# Designing a minibinder for a bacterial DUF6265 domain-containing protein

Target sequence: MLRRLTLLTLLVLAAAPAAAQDRCDVLAPLAWLQGEWRTEDGRARETWSVLSKDSWEGVARVGRTEESLRLLAMEGEVFYLAKVAHNDLPTVFRMVECGENRAAFANPEHDFPQLLVYQLHEDGRLTVDVSGDEGRGFRLDFRKVESDESRAR

Starting binder sequence: EEEDDEEAREEREEELDELIDEMVEMVKEEGGDVDDVIPEFFYEFRPGFPDLSFKAFERRVRERKEALRQ

All structures and changes in binding described here come from computation, not from measurement.

## Helix 2

The first mutant combines D35E, Y43I and E44S. The binder's Asp35 grazes target Arg136. Its Tyr43 hydrogen-bonds to target Glu67 and lies against Phe112, Pro113, Val130 and Phe138, while its Glu44 forms a salt bridge with target Arg43 and hydrogen bonds with Arg64 and Thr65. Predicted binding is much weaker, and the mutant cannot be placed reliably. Losing the ring, the charge or both may be responsible.

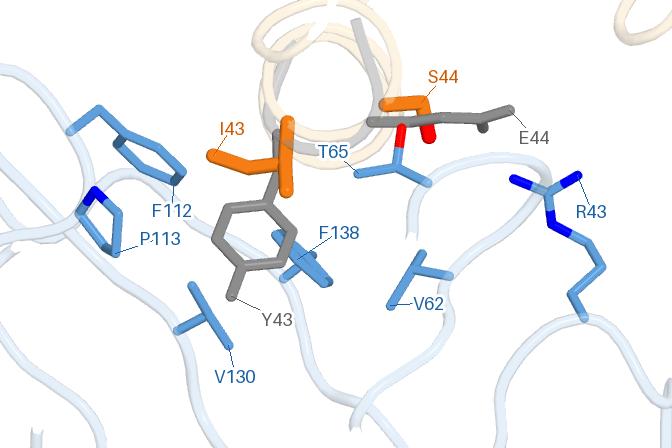
Y43I and E44S overlaid on the earlier pose near target Arg43, Thr65, Phe112 and Phe138, with old side chains gray, new ones orange and target residues blue. The close-ups each come from a single predicted structure, whose polar contacts are dashed; the text goes by what most predictions agree on, which may be fewer bonds.

Next come P39M, E40V and R46V. Binder Pro39 rests on target Phe112 and Gly137, binder Glu40 pairs with target Arg43 and touches Phe138, and binder Arg46 brushes target Glu67, Phe112 and Pro113. Computed binding drops sharply, leaving no dependable pose. Valine suits helices poorly, and methionine may crowd the proline's site, but these effects cannot be separated.

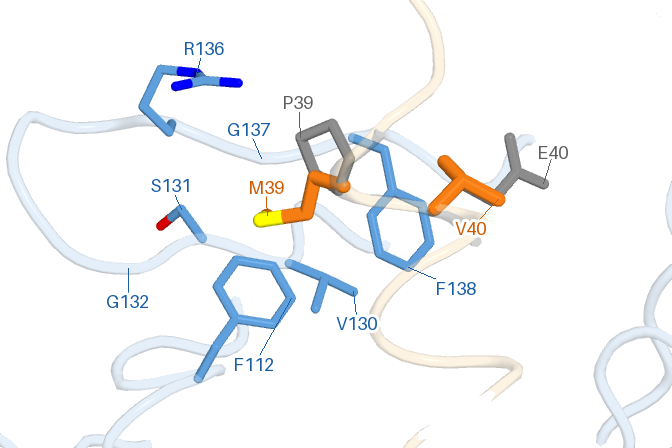
P39M and E40V overlaid on the earlier pose near target Phe112, Gly137 and Phe138.

E40Q, F41Y and L52I alter the same glutamate and two marginal binder residues: Phe41, by target Arg43, and the loop's Leu52, by target Asp111. Predicted binding is about the same, so the starting design remains the running best. Gln40 keeps target Phe138 but loses the salt bridge, the other new residues make no lasting contact, and binder Tyr43 leaves target Phe112. The charge at position 40 appears dispensable.

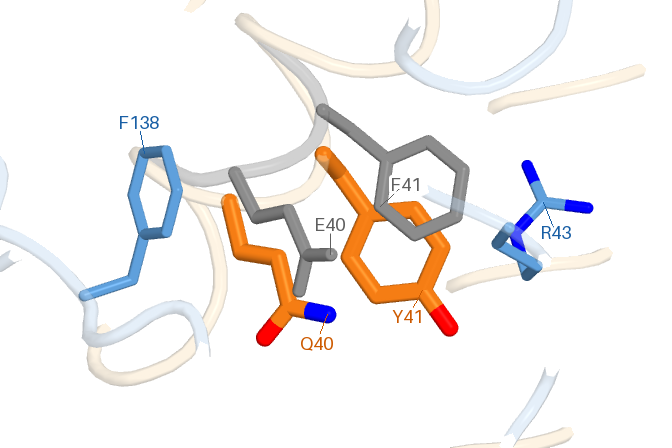
E40Q and F41Y beside target Arg43 and Phe138.

With E40Y, F41L and Y43H, the binder's Glu40 and Phe41 by target Arg43 change together with its Tyr43 on the hydrophobic patch around target Phe138. Computed binding goes down, and the pose is uncertain. Histidine, smaller and more polar than tyrosine, may cover that patch poorly, though it is not tested alone.

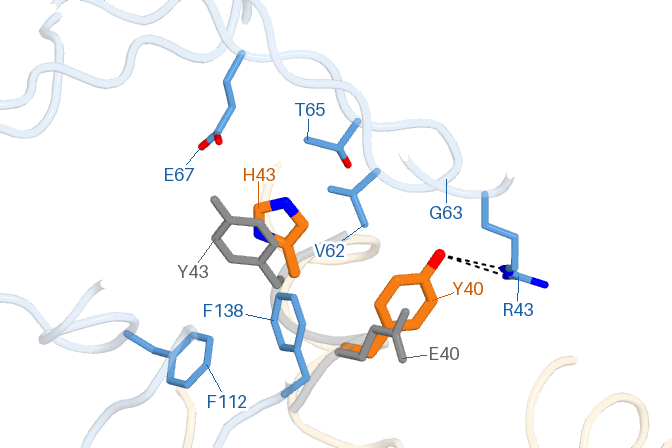
Y43H and E40Y near target Arg43, Glu67, Phe112 and Phe138.

E40H, E44R and P47K replace both binder glutamates that pair with target Arg43, plus Pro47, which sits against target Thr65 and Val84. The result is far weaker predicted binding, with no trustworthy pose. Removing negative charge and adding positive charge beside the target's Arg43 and Arg64 plausibly causes repulsion.

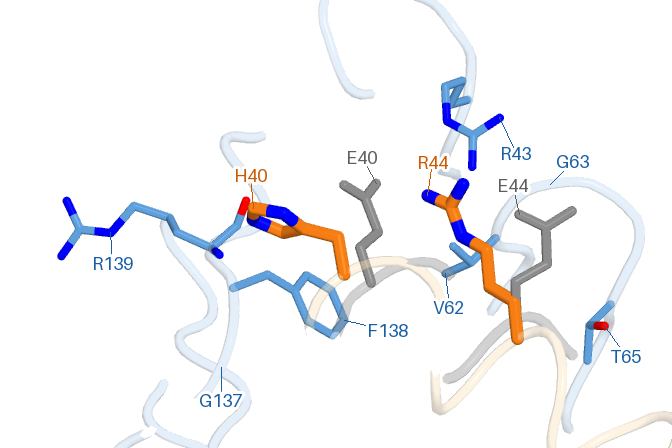
E44R and E40H overlaid on the earlier pose near target Arg43, Thr65 and Phe138.

## The loop and its flanking helices

F41V, P47D and S53V again change binder Phe41, at the edge of target Arg43, and Pro47, on target Thr65 and Val84. The loop's Ser53 only skims target Asp111. Computed binding falls steeply, and no pose is well supported. A carboxylate may be unwelcome beside the nonpolar Val84, although either new valine could contribute.

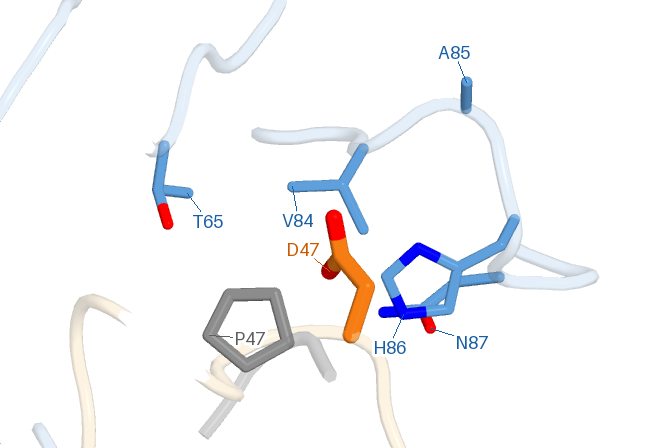
P47D overlaid on the earlier pose near target Thr65, Val84 and His86.

F54K is a single substitution in helix 3, where binder Phe54 lies against target Phe112 and hydrogen-bonds through its backbone to Asp111. Predicted binding is much weaker, and the binder's placement becomes doubtful. Lysine could in principle keep the backbone bond, so the likelier loss is the ring, which may both cover Phe112 and support the binder's fold.

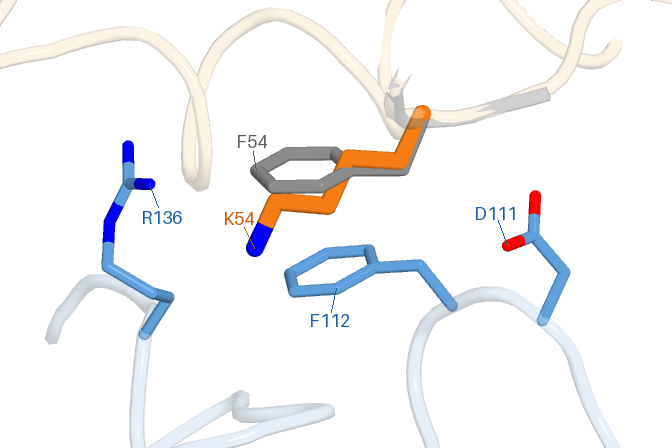
F54K overlaid on the earlier pose near target Asp111, Phe112 and Arg136.

E40Y, F41V and G48L replace the binder's Glu40 (on target Arg43 and Phe138), its peripheral Phe41, and Gly48, which has no persistent target contact. Computed binding is essentially unchanged, and the mutant is not kept. Tyr40 hydrogen-bonds to target Arg43 and touches Val62 and Phe138, binder Tyr43 also reaches Val62, and Val41 and Leu48 stay clear of the target. The new contacts may simply offset the lost salt bridge. Tolerance of E40Y and F41V here shifts suspicion toward their partners in earlier mutants.

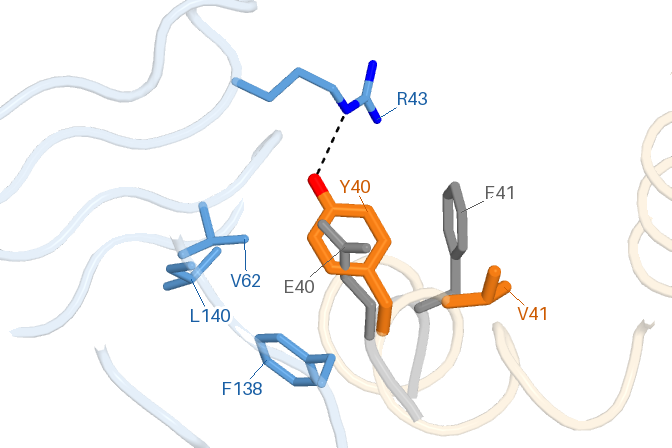
E40Y and F41V near target Arg43, Val62 and Phe138.

I38L changes a helix 2 residue that makes only glancing contact with target Arg136. Predicted binding is weaker, with an unreliable pose. The contacts do not explain this; perhaps isoleucine's shape matters inside the binder.

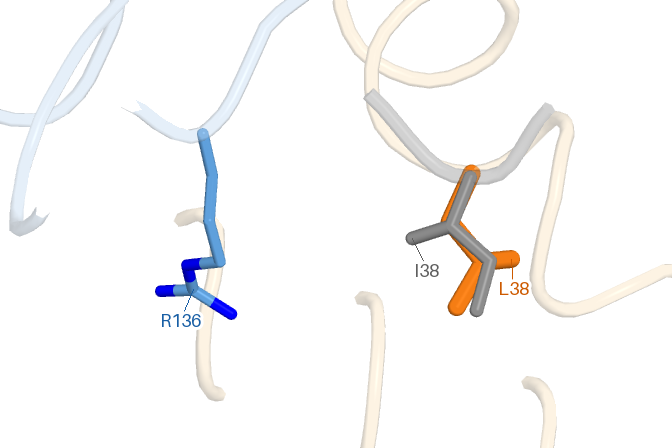
I38L beside target Arg136.

S53Y puts a large ring where the binder's loop serine just reaches target Asp111. Computed binding goes down a long way, and the pose is unresolved. The bulk may distort the loop or displace the binder's neighboring Phe54.

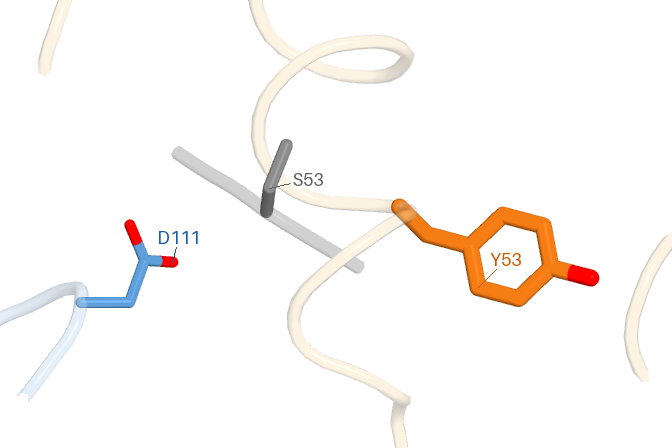
S53Y overlaid on the earlier pose beside target Asp111.

## Around the target's Val62 to Thr65

P47G removes the binder's proline ring from target Thr65 and Val84. Predicted binding is much stronger, and this mutant becomes the running best. The backbone of Gly47 now hydrogen-bonds to target Thr65, as does that of binder Tyr43. Tyr43 also gains target Val62, and binder Arg46 settles against Thr65. Unlike proline, glycine has a backbone NH, and its lack of a side chain probably lets the helix approach more closely. Lysine and aspartate also have the NH, so their earlier results, though confounded, fit a need for small size.

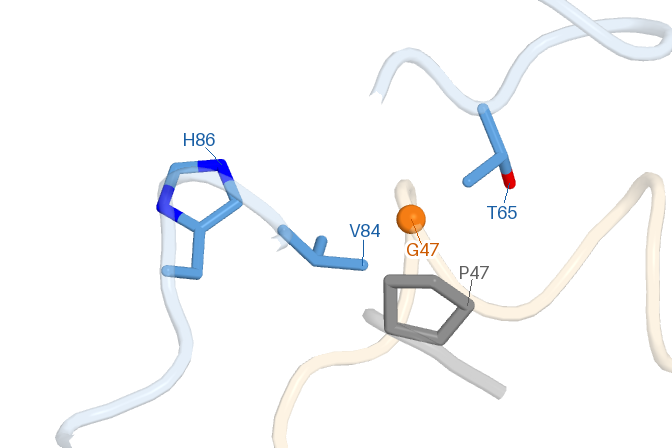
P47G near target Thr65, Val84 and His86.

E44I is made on this Gly47 background. Here binder Glu44 pairs with target Arg43, touches Val62 and Gly63, and makes backbone hydrogen bonds with Arg64 and Thr65. Computed binding falls substantially. Ile44 retains only Val62 and the bond to Thr65, and binder Arg46 loses Thr65. The missing salt bridge is a likely cause, consistent with the earlier serine and arginine mutants.

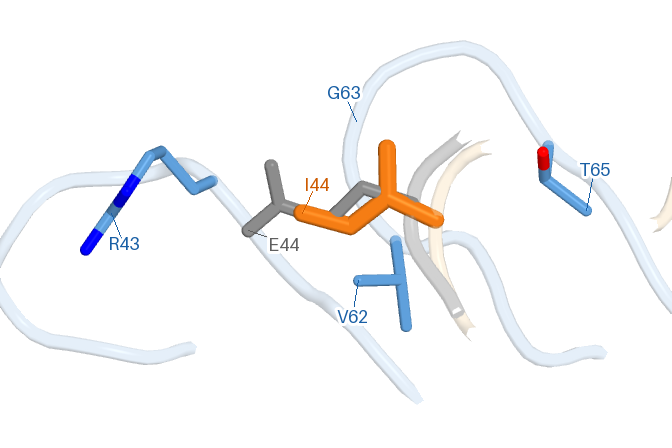
E44I near target Arg43, Val62, Gly63 and Thr65.

P39S, E40Y and Y43F follow. In the running best, binder Pro39 meets target Phe112 and Gly137, and binder Glu40 touches only Phe138. Binder Tyr43 spans the hydrophobic patch and bonds to Thr65, but no longer to Glu67. Predicted binding is far weaker. Yet Ser39 keeps its neighbors and adds a hydrogen bond to the target's Gly137 backbone, Tyr40 adds Val62, and Phe43 loses only Phe112. These contacts hardly explain so large a drop; proline's rigidity or tyrosine's hydroxyl may matter.

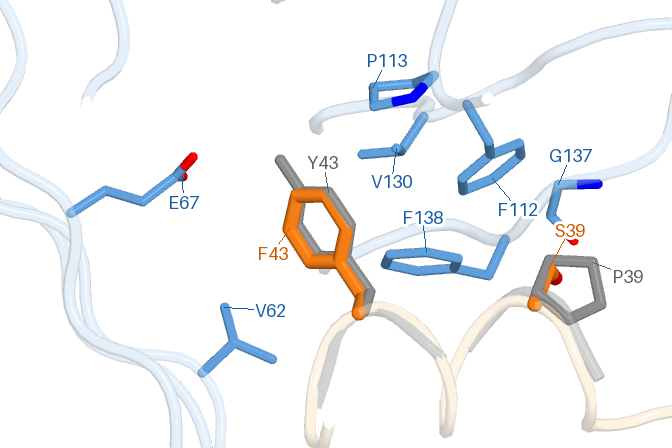
Y43F and P39S near target Val62, Phe112, Gly137 and Phe138.

E40R, E44H and F45Y replace binder Glu40 on target Phe138, Glu44 opposite target Arg43, and Phe45, which grazes target Arg64 and Thr65. Computed binding goes down. His44 preserves the backbone bonds but not the salt bridge, and Arg40, still on Phe138, brings positive charge near target Arg43. Tyr45 leans on target Arg64, while binder Arg46 loses Thr65. Poorer charge matching is the likeliest reason.

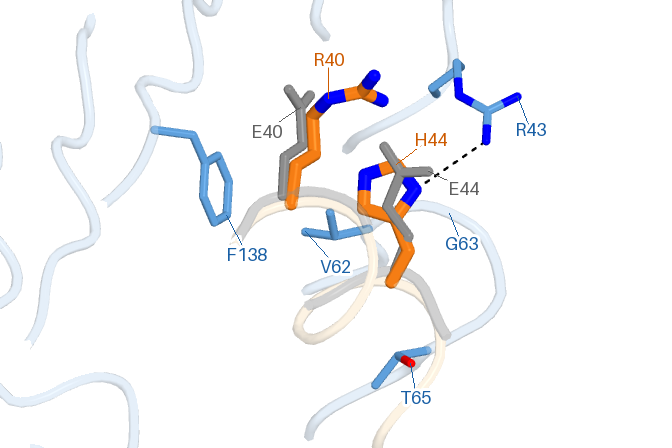
E44H and E40R near target Arg43, Thr65 and Phe138.

## The rim of the interface

V37A, E40Q and S53T change binder Val37, which has no regular target contact, Glu40 on target Phe138, and Ser53 at the edge of target Asp111. Predicted binding is stronger, making this the running best. Contacts at these positions are unchanged, but binder Leu19 in helix 1 now meets target Arg64. Alanine's preference for helices might help the binder settle, though no single substitution can be credited.

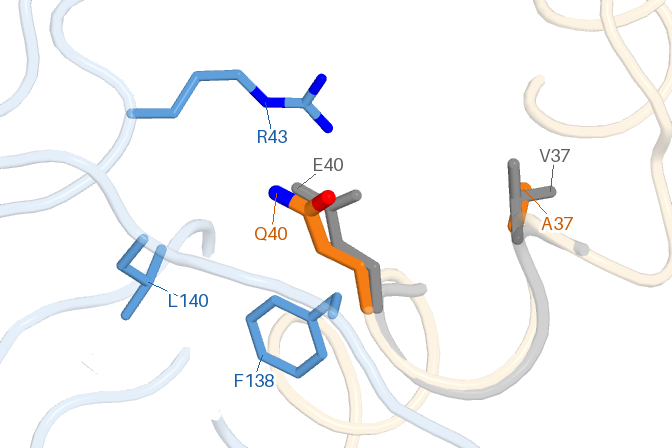
E40Q and V37A near target Arg43, Phe138 and Leu140.

E15W, I38D and Q40F replace binder Glu15, salt-bridged to target Arg64, Ile38, just touching target Arg136, and Gln40, on target Phe138. Computed binding is far lower, without a credible pose. Tryptophan cannot keep the salt bridge, and aspartate puts charge at a position sensitive even to leucine; either could contribute.

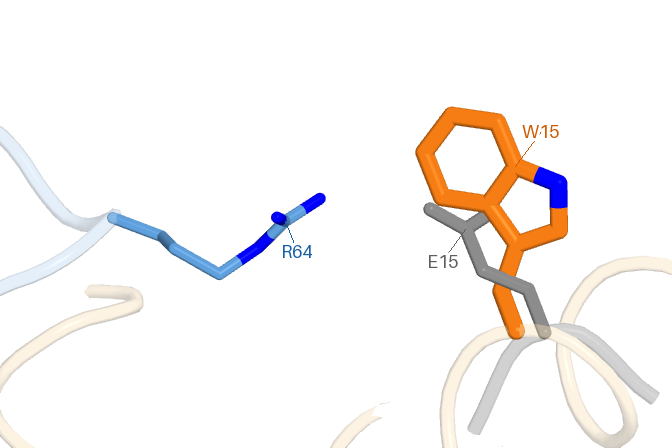
E15W overlaid on the earlier pose beside target Arg64.

## The whole interface

The best design overall carries P47G together with V37A, E40Q and S53T. Its predicted binding is much stronger than the starting design's, and its interface is modelled with confidence.

Final binder sequence: EEEDDEEAREEREEELDELIDEMVEMVKEEGGDVDDAIPQFFYEFRGGFPDLTFKAFERRVRERKEALRQ

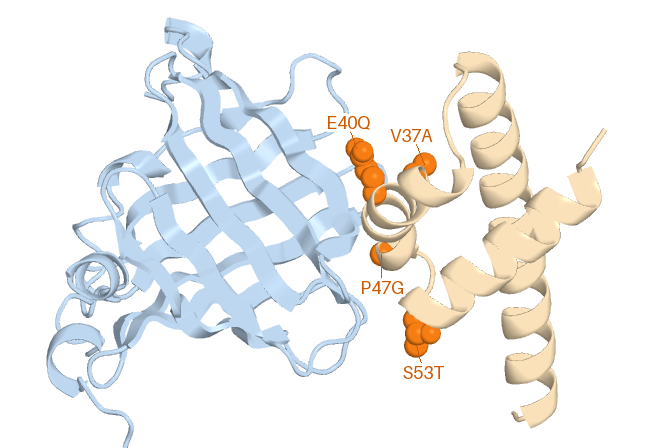
The final complex, with the target pale blue, the binder pale orange and side chains that differ from the start as orange spheres.

The predictions favor a binder that covers the target's hydrophobic patch (Val62, Phe112, Pro113, Val130 and Phe138) with Tyr43, supported by Pro39, Phe42 and Phe54 around target Phe112. They favor glycine at binder position 47, whose backbone bonds to target Thr65 and His86 in the final model, and glutamate at 44, facing target Arg43. Further salt bridges, not tested individually, join binder Glu15, Arg46 and Glu58 to target Arg64, Glu67 and Arg136, respectively.

On the binder, position 40 accepts neutral glutamine, position 41 tolerates change, position 38 is best left as isoleucine, and position 53 suits a small polar residue. The predictions argue against positive charge near target Arg43, removing the charge of binder Glu44, replacing its Tyr43 or Phe54, and bulk at its positions 47 and 53.